A binder to this putative nucleotidyltransferase from Desulfosporosinus faces a surface where acidic side chains lie among aromatic and aliphatic ones. Covering the nonpolar groups also takes water from nearby carboxylates, which then need new partners. The structures described here, and all effects on binding, come from computational prediction rather than experiment.

Target sequence: MHTPTTINIIVALLANKAKEIASDKLVKVILYGSYARGDYEEWSDIDVMVLVNGDDQTTKLFEQELWKYCNDLELNYDVVLSVIVKDYNHFQNWKNVLPFYANVQNEGVVVNA

Starting nanobody: QVQLQESGGGLVQAGGSLKLSCTASGLTDNTRRLGWFRQIARKKREFVASINVLTGSINYLDSVKGRFIISRDDAKNTLYLQMNSLKPEDTAVYYCAAKDRGYGGSSRDDFDYWGQGTQVTVSS

Co-folded model of the target and the binder:
Amino acid sequence: MHTPTTINIIVALLANKAKEIASDKLVKVILYGSYARGDYEEWSDIDVMVLVNGDDQTTKLFEQELWKYCNDLELNYDVVLSVIVKDYNHFQNWKNVLPFYANVQNEGVVVNA
Amino acid sequence: QVQLQESGGGLVQAGGSLKLSCTASGLTDNTRRLGWFRQIARKKREFVASINVLTGSINYLDSVKGRFIISRDDAKNTLYLQMNSLKPEDTAVYYCAAKDRGYGGSSRDDFDYWGQGTQVTVSS
Repeated sequence: MHTPTTINIIVALLANKAKEIASDKLVKVILYGSYARGDYEEWSDIDVMVLVNGDDQTTKLFEQELWKYCNDLELNYDVVLSVIVKDYNHFQNWKNVLPFYANVQNEGVVVNA
Repeated sequence: QVQLQESGGGLVQAGGSLKLSCTASGLTDNTRRLGWFRQIARKKREFVASINVLTGSINYLDSVKGRFIISRDDAKNTLYLQMNSLKPEDTAVYYCAAKDRGYGGSSRDDFDYWGQGTQVTVSS
């Protein structure tokens, strides 16, 4: 079982890497899911949404690059990271309509706001 | 497509043992966890055990720790659950499950792929 302090370190490392990859296009990093709610289990993923300014092609490129780093974090910390990259404007437009985005909005904790 | 098929369930006396098998096909480089859940009638599915495909790290439900052993044969794409010292409260439908990374379709920690289940009944 990983402590909340360890999870915060992992998420901070991930957010720093997201900034390296996306630079000025990075808008937000949001921790969501069971670790954000506080009801996580030993087998729970760390769920992170990375919001950037970018079209579908750009978000996929950032996501693929970020996943390479996630492999290293998963090995080093024995965790599973579920990381997705989305366009910020798309998220803002759909956050009250799509159940998944609404959940991220309502339960999510902003990292490096 | 990921497909999971359980076998090895049955009727057993309290204190006895069973070994469950799960054959998996279609697993990808995105697969991160393989595990077992169980569902007791009229209750939510309950986590039993999992293995991190990348690190080999194992987690167990506290009430089965020391009695159940999860293992994996990568060459056969088969996940096992050795269940020892079985108790009547272990009676359930047992499900094999797999979880991928990075697909973001759910706000929950649910596994993505599920088998059909195999019944285990422990008589007193």

Numbering is sequential along each chain, not by an antibody scheme. All substitutions are in the nanobody, and each mutant is built from and compared with the running best, initially the starting design.

## Mutant 1: N52R, R101K

Asn52 in CDR2 hydrogen-bonds to target Asp78, while Arg101 in CDR3 engages target Trp67, Asn71 and Glu74. Replacing both is computed to be unfavorable, and no reliable pose emerges. Lysine may lack arginine's hydrogen-bonding reach, or Arg52 may be too bulky.

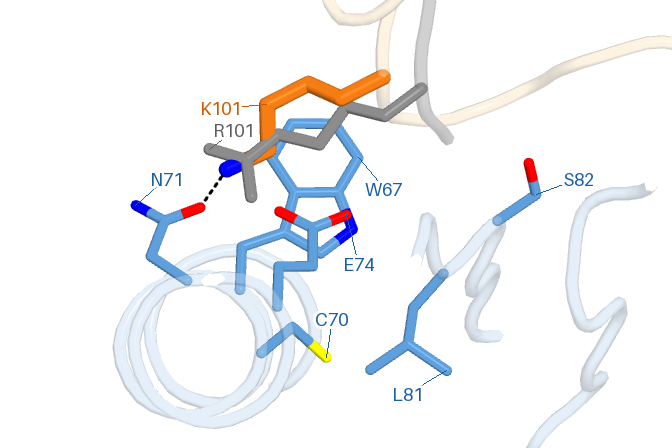
R101K near target Trp67, Asn71 and Glu74, with the old side chain gray, the new one orange and target residues blue. Here and below, any dashes link polar atoms that lie close in one sampled model; the discussion ignores those that don't recur across predictions.

## Mutant 2: L54R, G102N

Leu54 in CDR2 rests against target Glu74 and Leu75, and Gly102 in CDR3 grazes the strand around target Ser82. The pair is computed to be favorable and enters the running best. Arg54 keeps the Leu75 contact, forms a salt bridge with Glu74 and hydrogen-bonds to the target's Asn71 backbone. The Asn102 backbone bonds to Ser82. Arginine plausibly suits this patch by combining a nonpolar stem with a charged tip, though either substitution could be responsible.

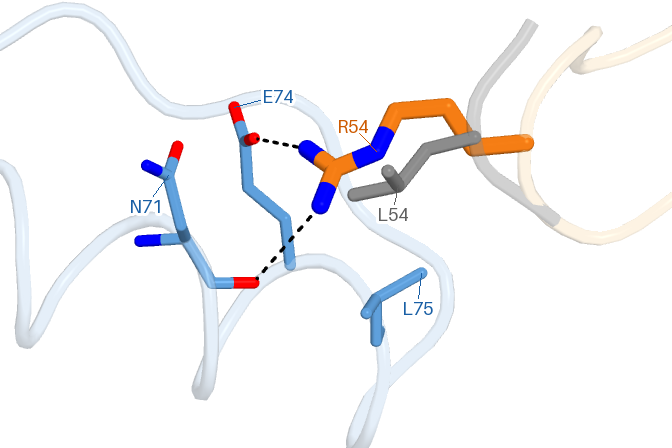
L54R beside target Asn71, Glu74 and Leu75.

## Mutant 3: T55P, S106Y

Thr55 in CDR2 touches target Leu75 and hydrogen-bonds to target Asp78; Ser106 in CDR3 skims target Tyr32 and Phe100. The result is computed to be strongly unfavorable. Tyr106 reaches target Phe100 and Asn103, but the pose shifts and the nanobody's Arg54 loses its contacts. Proline cannot donate a hydrogen bond to Asp78, which may contribute.

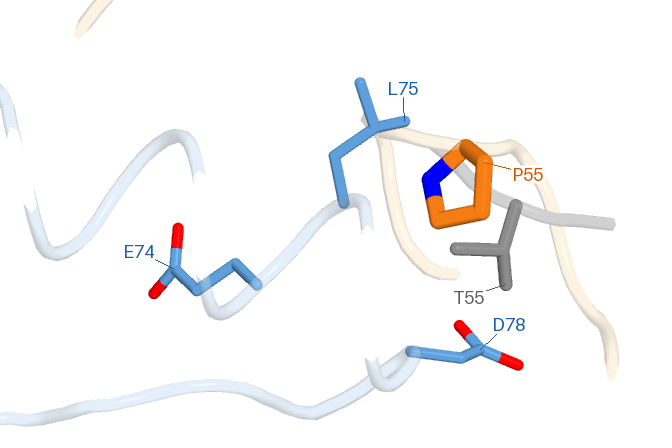
T55P beside target Glu74, Leu75 and Asp78.

## Mutant 4: S57N, D100N, N102S

Ser57 in CDR2 hydrogen-bonds to target Asp78. In CDR3, Asp100 brushes target Asp45 and the Asn102 backbone bonds to target Ser82. Changing all three is computed to be unfavorable. Asn57 retains its bond and Ser102 adds bonds to Asp45, yet the nanobody's Arg33 and Ser107 lose theirs to target Trp43 and Arg37. Those losses may outweigh the local gain.

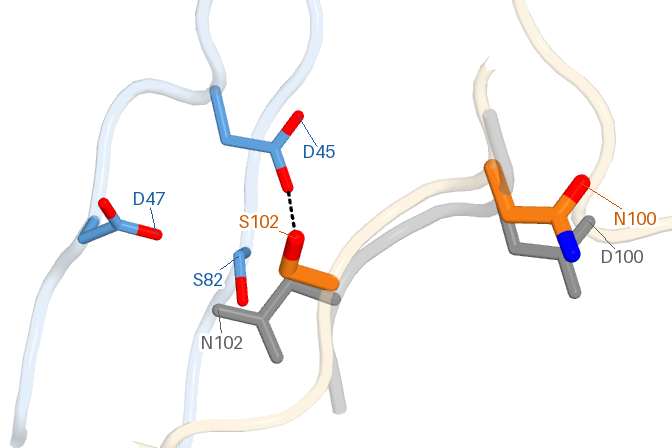
N102S and D100N near target Asp45, Asp47 and Ser82.

## Mutant 5: R33M, K99N

Arg33 in CDR1 lies against target Trp43 and hydrogen-bonds to its backbone, while Lys99 in CDR3 forms a salt bridge with target Asp45. This mutant is computed to be very unfavorable, with no dependable placement on the target. Removing two positive charges beside an acidic loop is a likely cause.

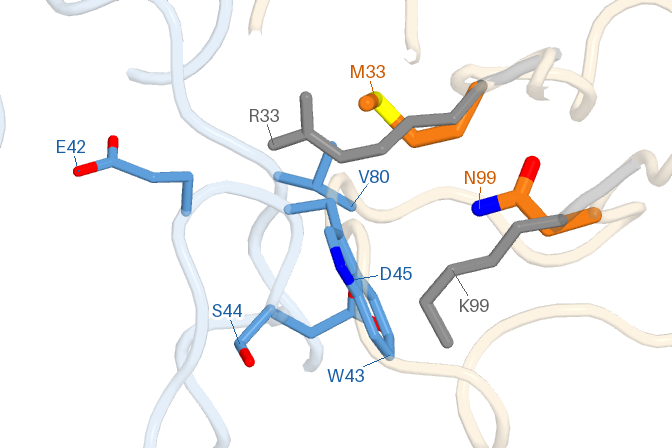
R33M and K99N, overlaid on the earlier pose, near target Trp43 and Asp45.

## Mutant 6: N52G, R54E, G104A

Asn52 bonds to target Asp78, Arg54 pairs with target Glu74, and Gly104 in CDR3 lightly meets target Tyr32, Ser82 and Ile84. Together the substitutions are computed to be highly unfavorable, and the pose becomes uncertain. Glu54 would probably repel Glu74, while Gly52 has no side chain to offer Asp78.

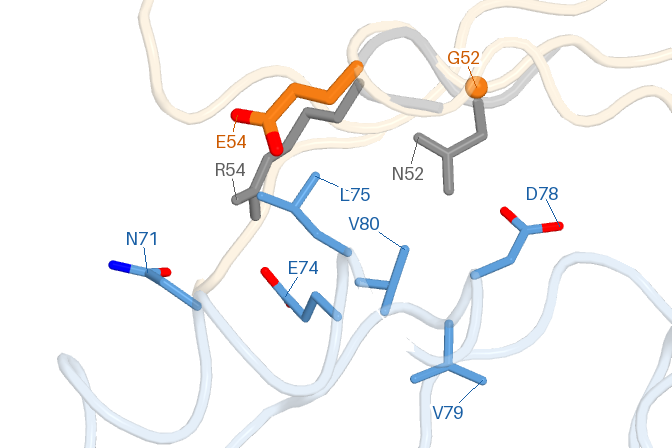
R54E and N52G, overlaid on the earlier pose, near target Glu74, Leu75 and Asp78.

## Mutant 7: R32E, R54W

Arg32 in CDR1 touches target Val80 and, like Arg54, forms a salt bridge with target Glu74. The outcome is computed to be strongly unfavorable, without a trustworthy pose. Glu74 would face an acid and a bulky ring in place of two cations, presumably a poor match.

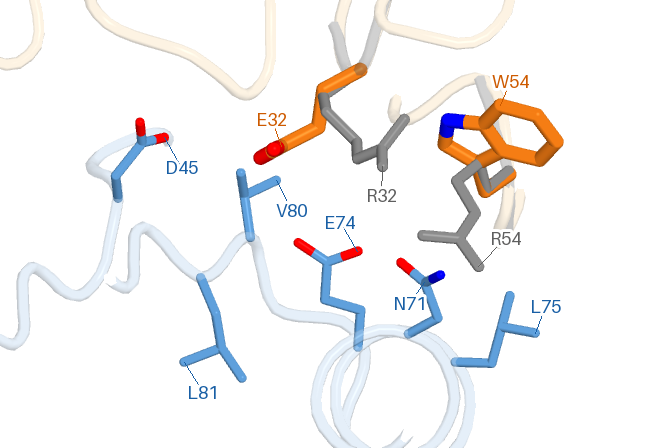
R32E and R54W, overlaid on the earlier pose, near target Glu74, Leu75 and Val80.

## Mutant 8: N59H, F111W

Asn59 in CDR2 contacts target Glu42, and Phe111 in CDR3 contacts target Trp43. This combination is computed to be favorable and joins the running best. Both new side chains keep the same partners, and the nanobody's Arg101 settles against target Trp67. The larger rings may cover the target loop better, although the contacts do not establish why the mutant improves.

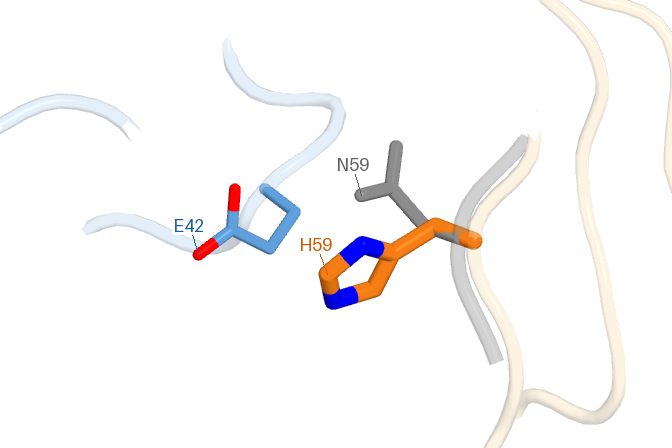
N59H beside target Glu42.

## Mutant 9: G104P, G105I, W111F

Gly104 and Gly105 in CDR3 touch the target only faintly, around its Phe100, while Trp111 meets target Trp43. The three substitutions are computed to be unfavorable. Pro104 and Ile105 gain no firm contact, Phe111 stays against Trp43, and the nanobody's Asn102 loses hydrogen bonds to target Asp45 and Asp47. Replacing adjacent glycines may restrict the loop's shape.

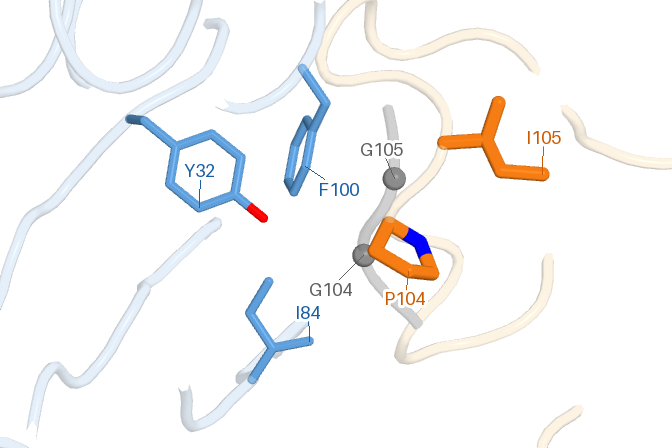
G104P and G105I near target Tyr32, Ile84 and Phe100.

## Mutant 10: G105I, D110T, W111F

Gly105 grazes target Phe100, Asp110 in CDR3 has no consistent partner, and Trp111 lies against target Trp43. Their replacement is computed to be unfavorable. Ile105 makes no lasting contact, Thr110 only skims Trp43, and Phe111 remains beside it. The nanobody's Arg101 gains a salt bridge with target Glu74, so the contacts leave the decline unexplained.

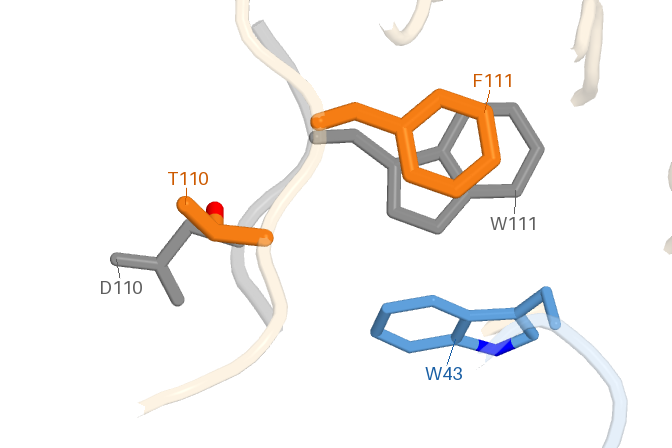
W111F and D110T near target Trp43.

## Mutant 11: R33K, R101I

Arg33 holds target Trp43, while Arg101 touches target Trp67 and hydrogen-bonds to target Asn71. Exchanging these arginines is computed to be very unfavorable, and no reliable complex is predicted. Isoleucine's lack of charge and side-chain donors may matter most, but Lys33 could share the cost.

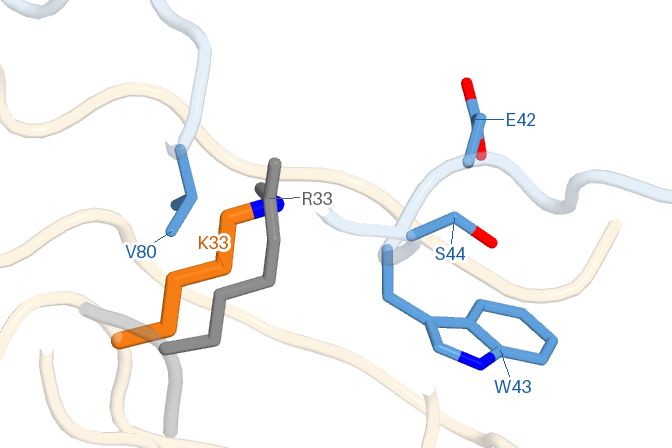
R33K near target Glu42, Trp43, Ser44 and Val80.

## Mutant 12: G105I, S107G, W111F

Ser107 in CDR3 touches target Tyr32 and bonds through its backbone to target Arg37. Gly105 and Trp111 sit by target Phe100 and Trp43, respectively. This set is computed to be unfavorable. Phe111 keeps its partner, but neither Ile105 nor Gly107 holds a persistent contact, suggesting that this stretch of loop sits less closely.

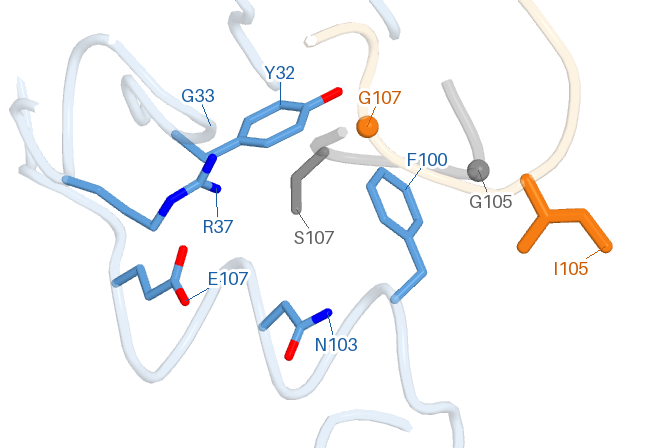
S107G and G105I near target Tyr32, Arg37 and Phe100.

## Mutant 13: T55K, Y103I, D109G

Thr55 bonds to target Asp78. In CDR3, Tyr103 brushes target Ser82 and Ile84, and Asp109 hydrogen-bonds to target Ser34 and Ser44 despite lying near target Asp47. The change is computed to be strongly unfavorable. Lys55 bonds to the target's Leu75 backbone instead of Asp78, which also loses its bond from the nanobody's Asn52. Ile103 and Gly109 disengage. Disrupting both polar networks probably outweighs any relief of charge repulsion.

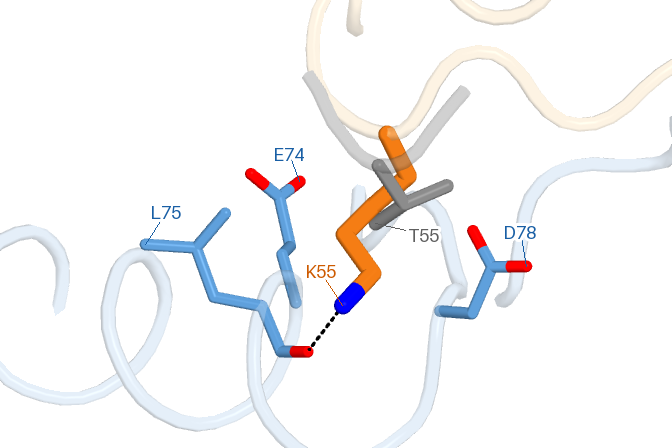
T55K beside target Glu74, Leu75 and Asp78.

## Mutant 14: G105I, D112A

Gly105 lightly meets target Phe100, and Asp112 in CDR3 has no stable target contact. The pair is computed to be unfavorable. Neither new side chain gains a partner. Since Trp111 is retained here, suspicion falls on G105I, whose branched side chain may hinder a backbone turn, although it is never tested alone.

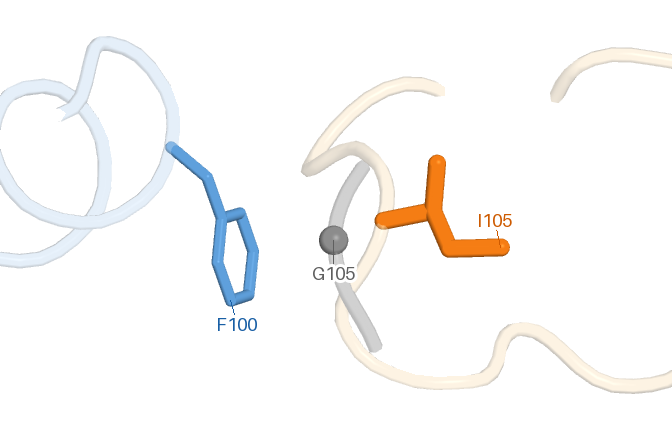
G105I near target Phe100.

## Mutant 15: G104P, S107G, D110T

Gly104 skims target Ile84 and nearby residues, Ser107 contacts target Tyr32 and Arg37, and Asp110 has no regular partner. These substitutions are computed to be favorable and pass into the running best. Pro104 nestles against Ile84, Gly107 keeps the backbone bond to Arg37, and Thr110 stays free. The nanobody's Arg101 gains target Leu81 and takes over Arg32's salt bridge with target Glu74.

Proline may steady the loop, and removing Asp110 may ease repulsion from the acidic surface. Each substitution previously appeared in an unfavorable mutant alongside G105I and W111F, so those losses may reflect its companions.

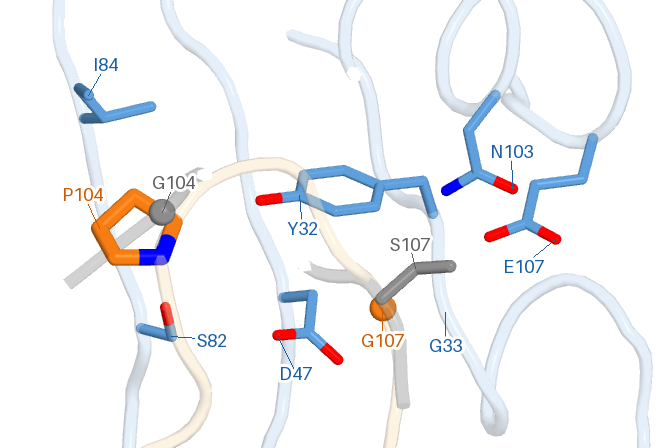
S107G and G104P near target Tyr32, Ser82 and Ile84.

## Mutant 16: R33K, D109P

Arg33 engages target Trp43, and Asp109 hydrogen-bonds to target Ser34, Ser44 and the Asp45 backbone. The effect is computed to be highly unfavorable. Lys33 preserves the bond to the Trp43 backbone but rests against target Val80 instead of Trp43, while Pro109 loses hold of the target. As in mutant 13, losing Asp109's hydrogen bonds is a plausible cause.

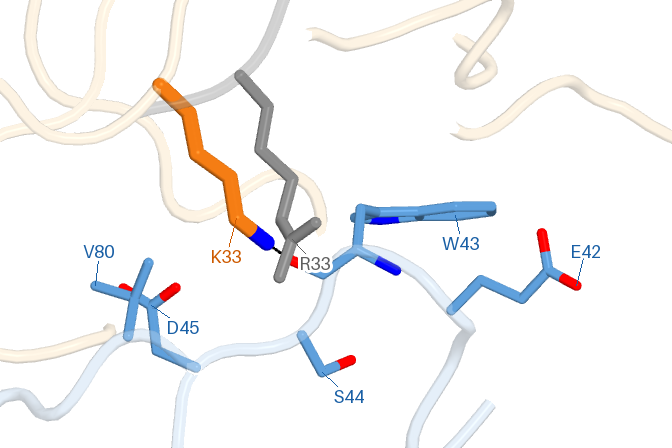
R33K near target Trp43, Asp45 and Val80.

## Mutant 17: R32L, R101L, Y103N

Arg32 touches target Val80, Arg101 spans target Trp67, Glu74, Leu81 and Ser82, and Tyr103 meets target Phe100. Replacing them is computed to be very unfavorable and leaves the pose unresolved. Leucine cannot reproduce Arg101's salt bridge or its bond to the Leu81 backbone, which may explain part of the loss.

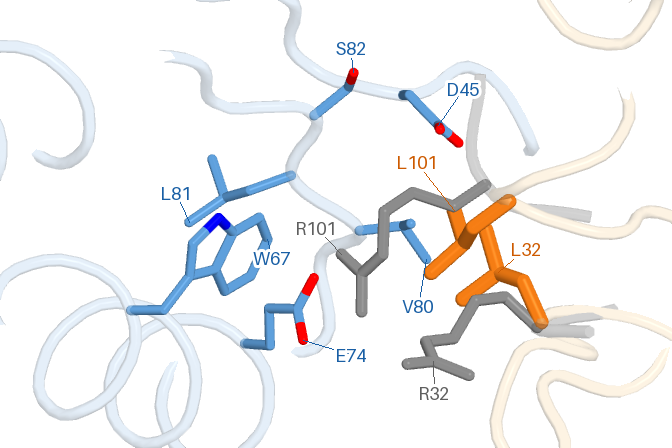
R101L and R32L, overlaid on the earlier pose, near target Trp67, Glu74, Val80 and Leu81.

## The resulting interface

Mutant 15 is the best overall, carrying L54R, N59H, G102N, G104P, S107G, D110T and F111W. It is computed to be far more favorable than the start, with a confidently predicted interface.

Final sequence: QVQLQESGGGLVQAGGSLKLSCTASGLTDNTRRLGWFRQIARKKREFVASINVRTGSIHYLDSVKGRFIISRDDAKNTLYLQMNSLKPEDTAVYYCAAKDRNYPGSGRDTWDYWGQGTQVTVSS

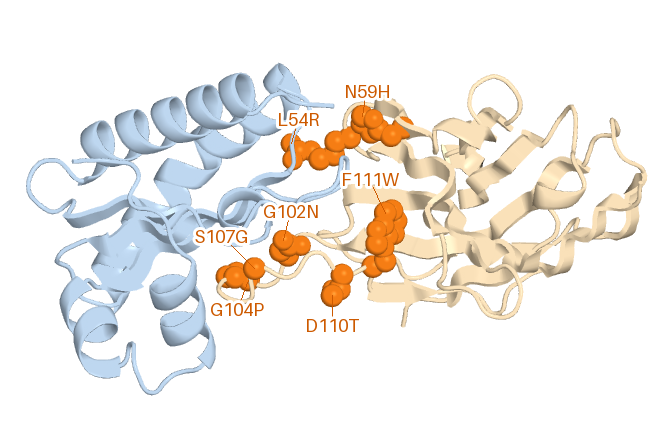
The final complex, with the target pale blue, the nanobody pale orange and side chains that differ from the start as orange spheres.

Because substitutions always come in groups, individual preferences remain inferences. The predictions favor positive side chains facing the target's acids: Arg54 and Arg101 at Glu74, and Lys99 at Asp45. Target Asp78 is well served by compact neutral donors, the nanobody's Asn52, Thr55 and Ser57, and target Glu42 by His59. Around target Trp43, the favored design places Arg33, Trp111 and framework Phe47, while Arg32 covers target Val80.

Further along CDR3, the predictions favor Asn102 bonding to target Asp45, Asp47 and Ser82, Tyr103 against target Phe100, and Pro104 against target Ile84. Glycine suits position 105, where the backbone bonds to target Tyr32 and Asn103. Asp109 appears worth keeping for its bonds to target Ser34 and Ser44, despite nearby negative charge.

The predictions disfavor mutants that put acids opposite target Glu74, remove the nanobody's donors to target Asp78, place isoleucine at 105, or replace Arg33, Arg101 or Asp109.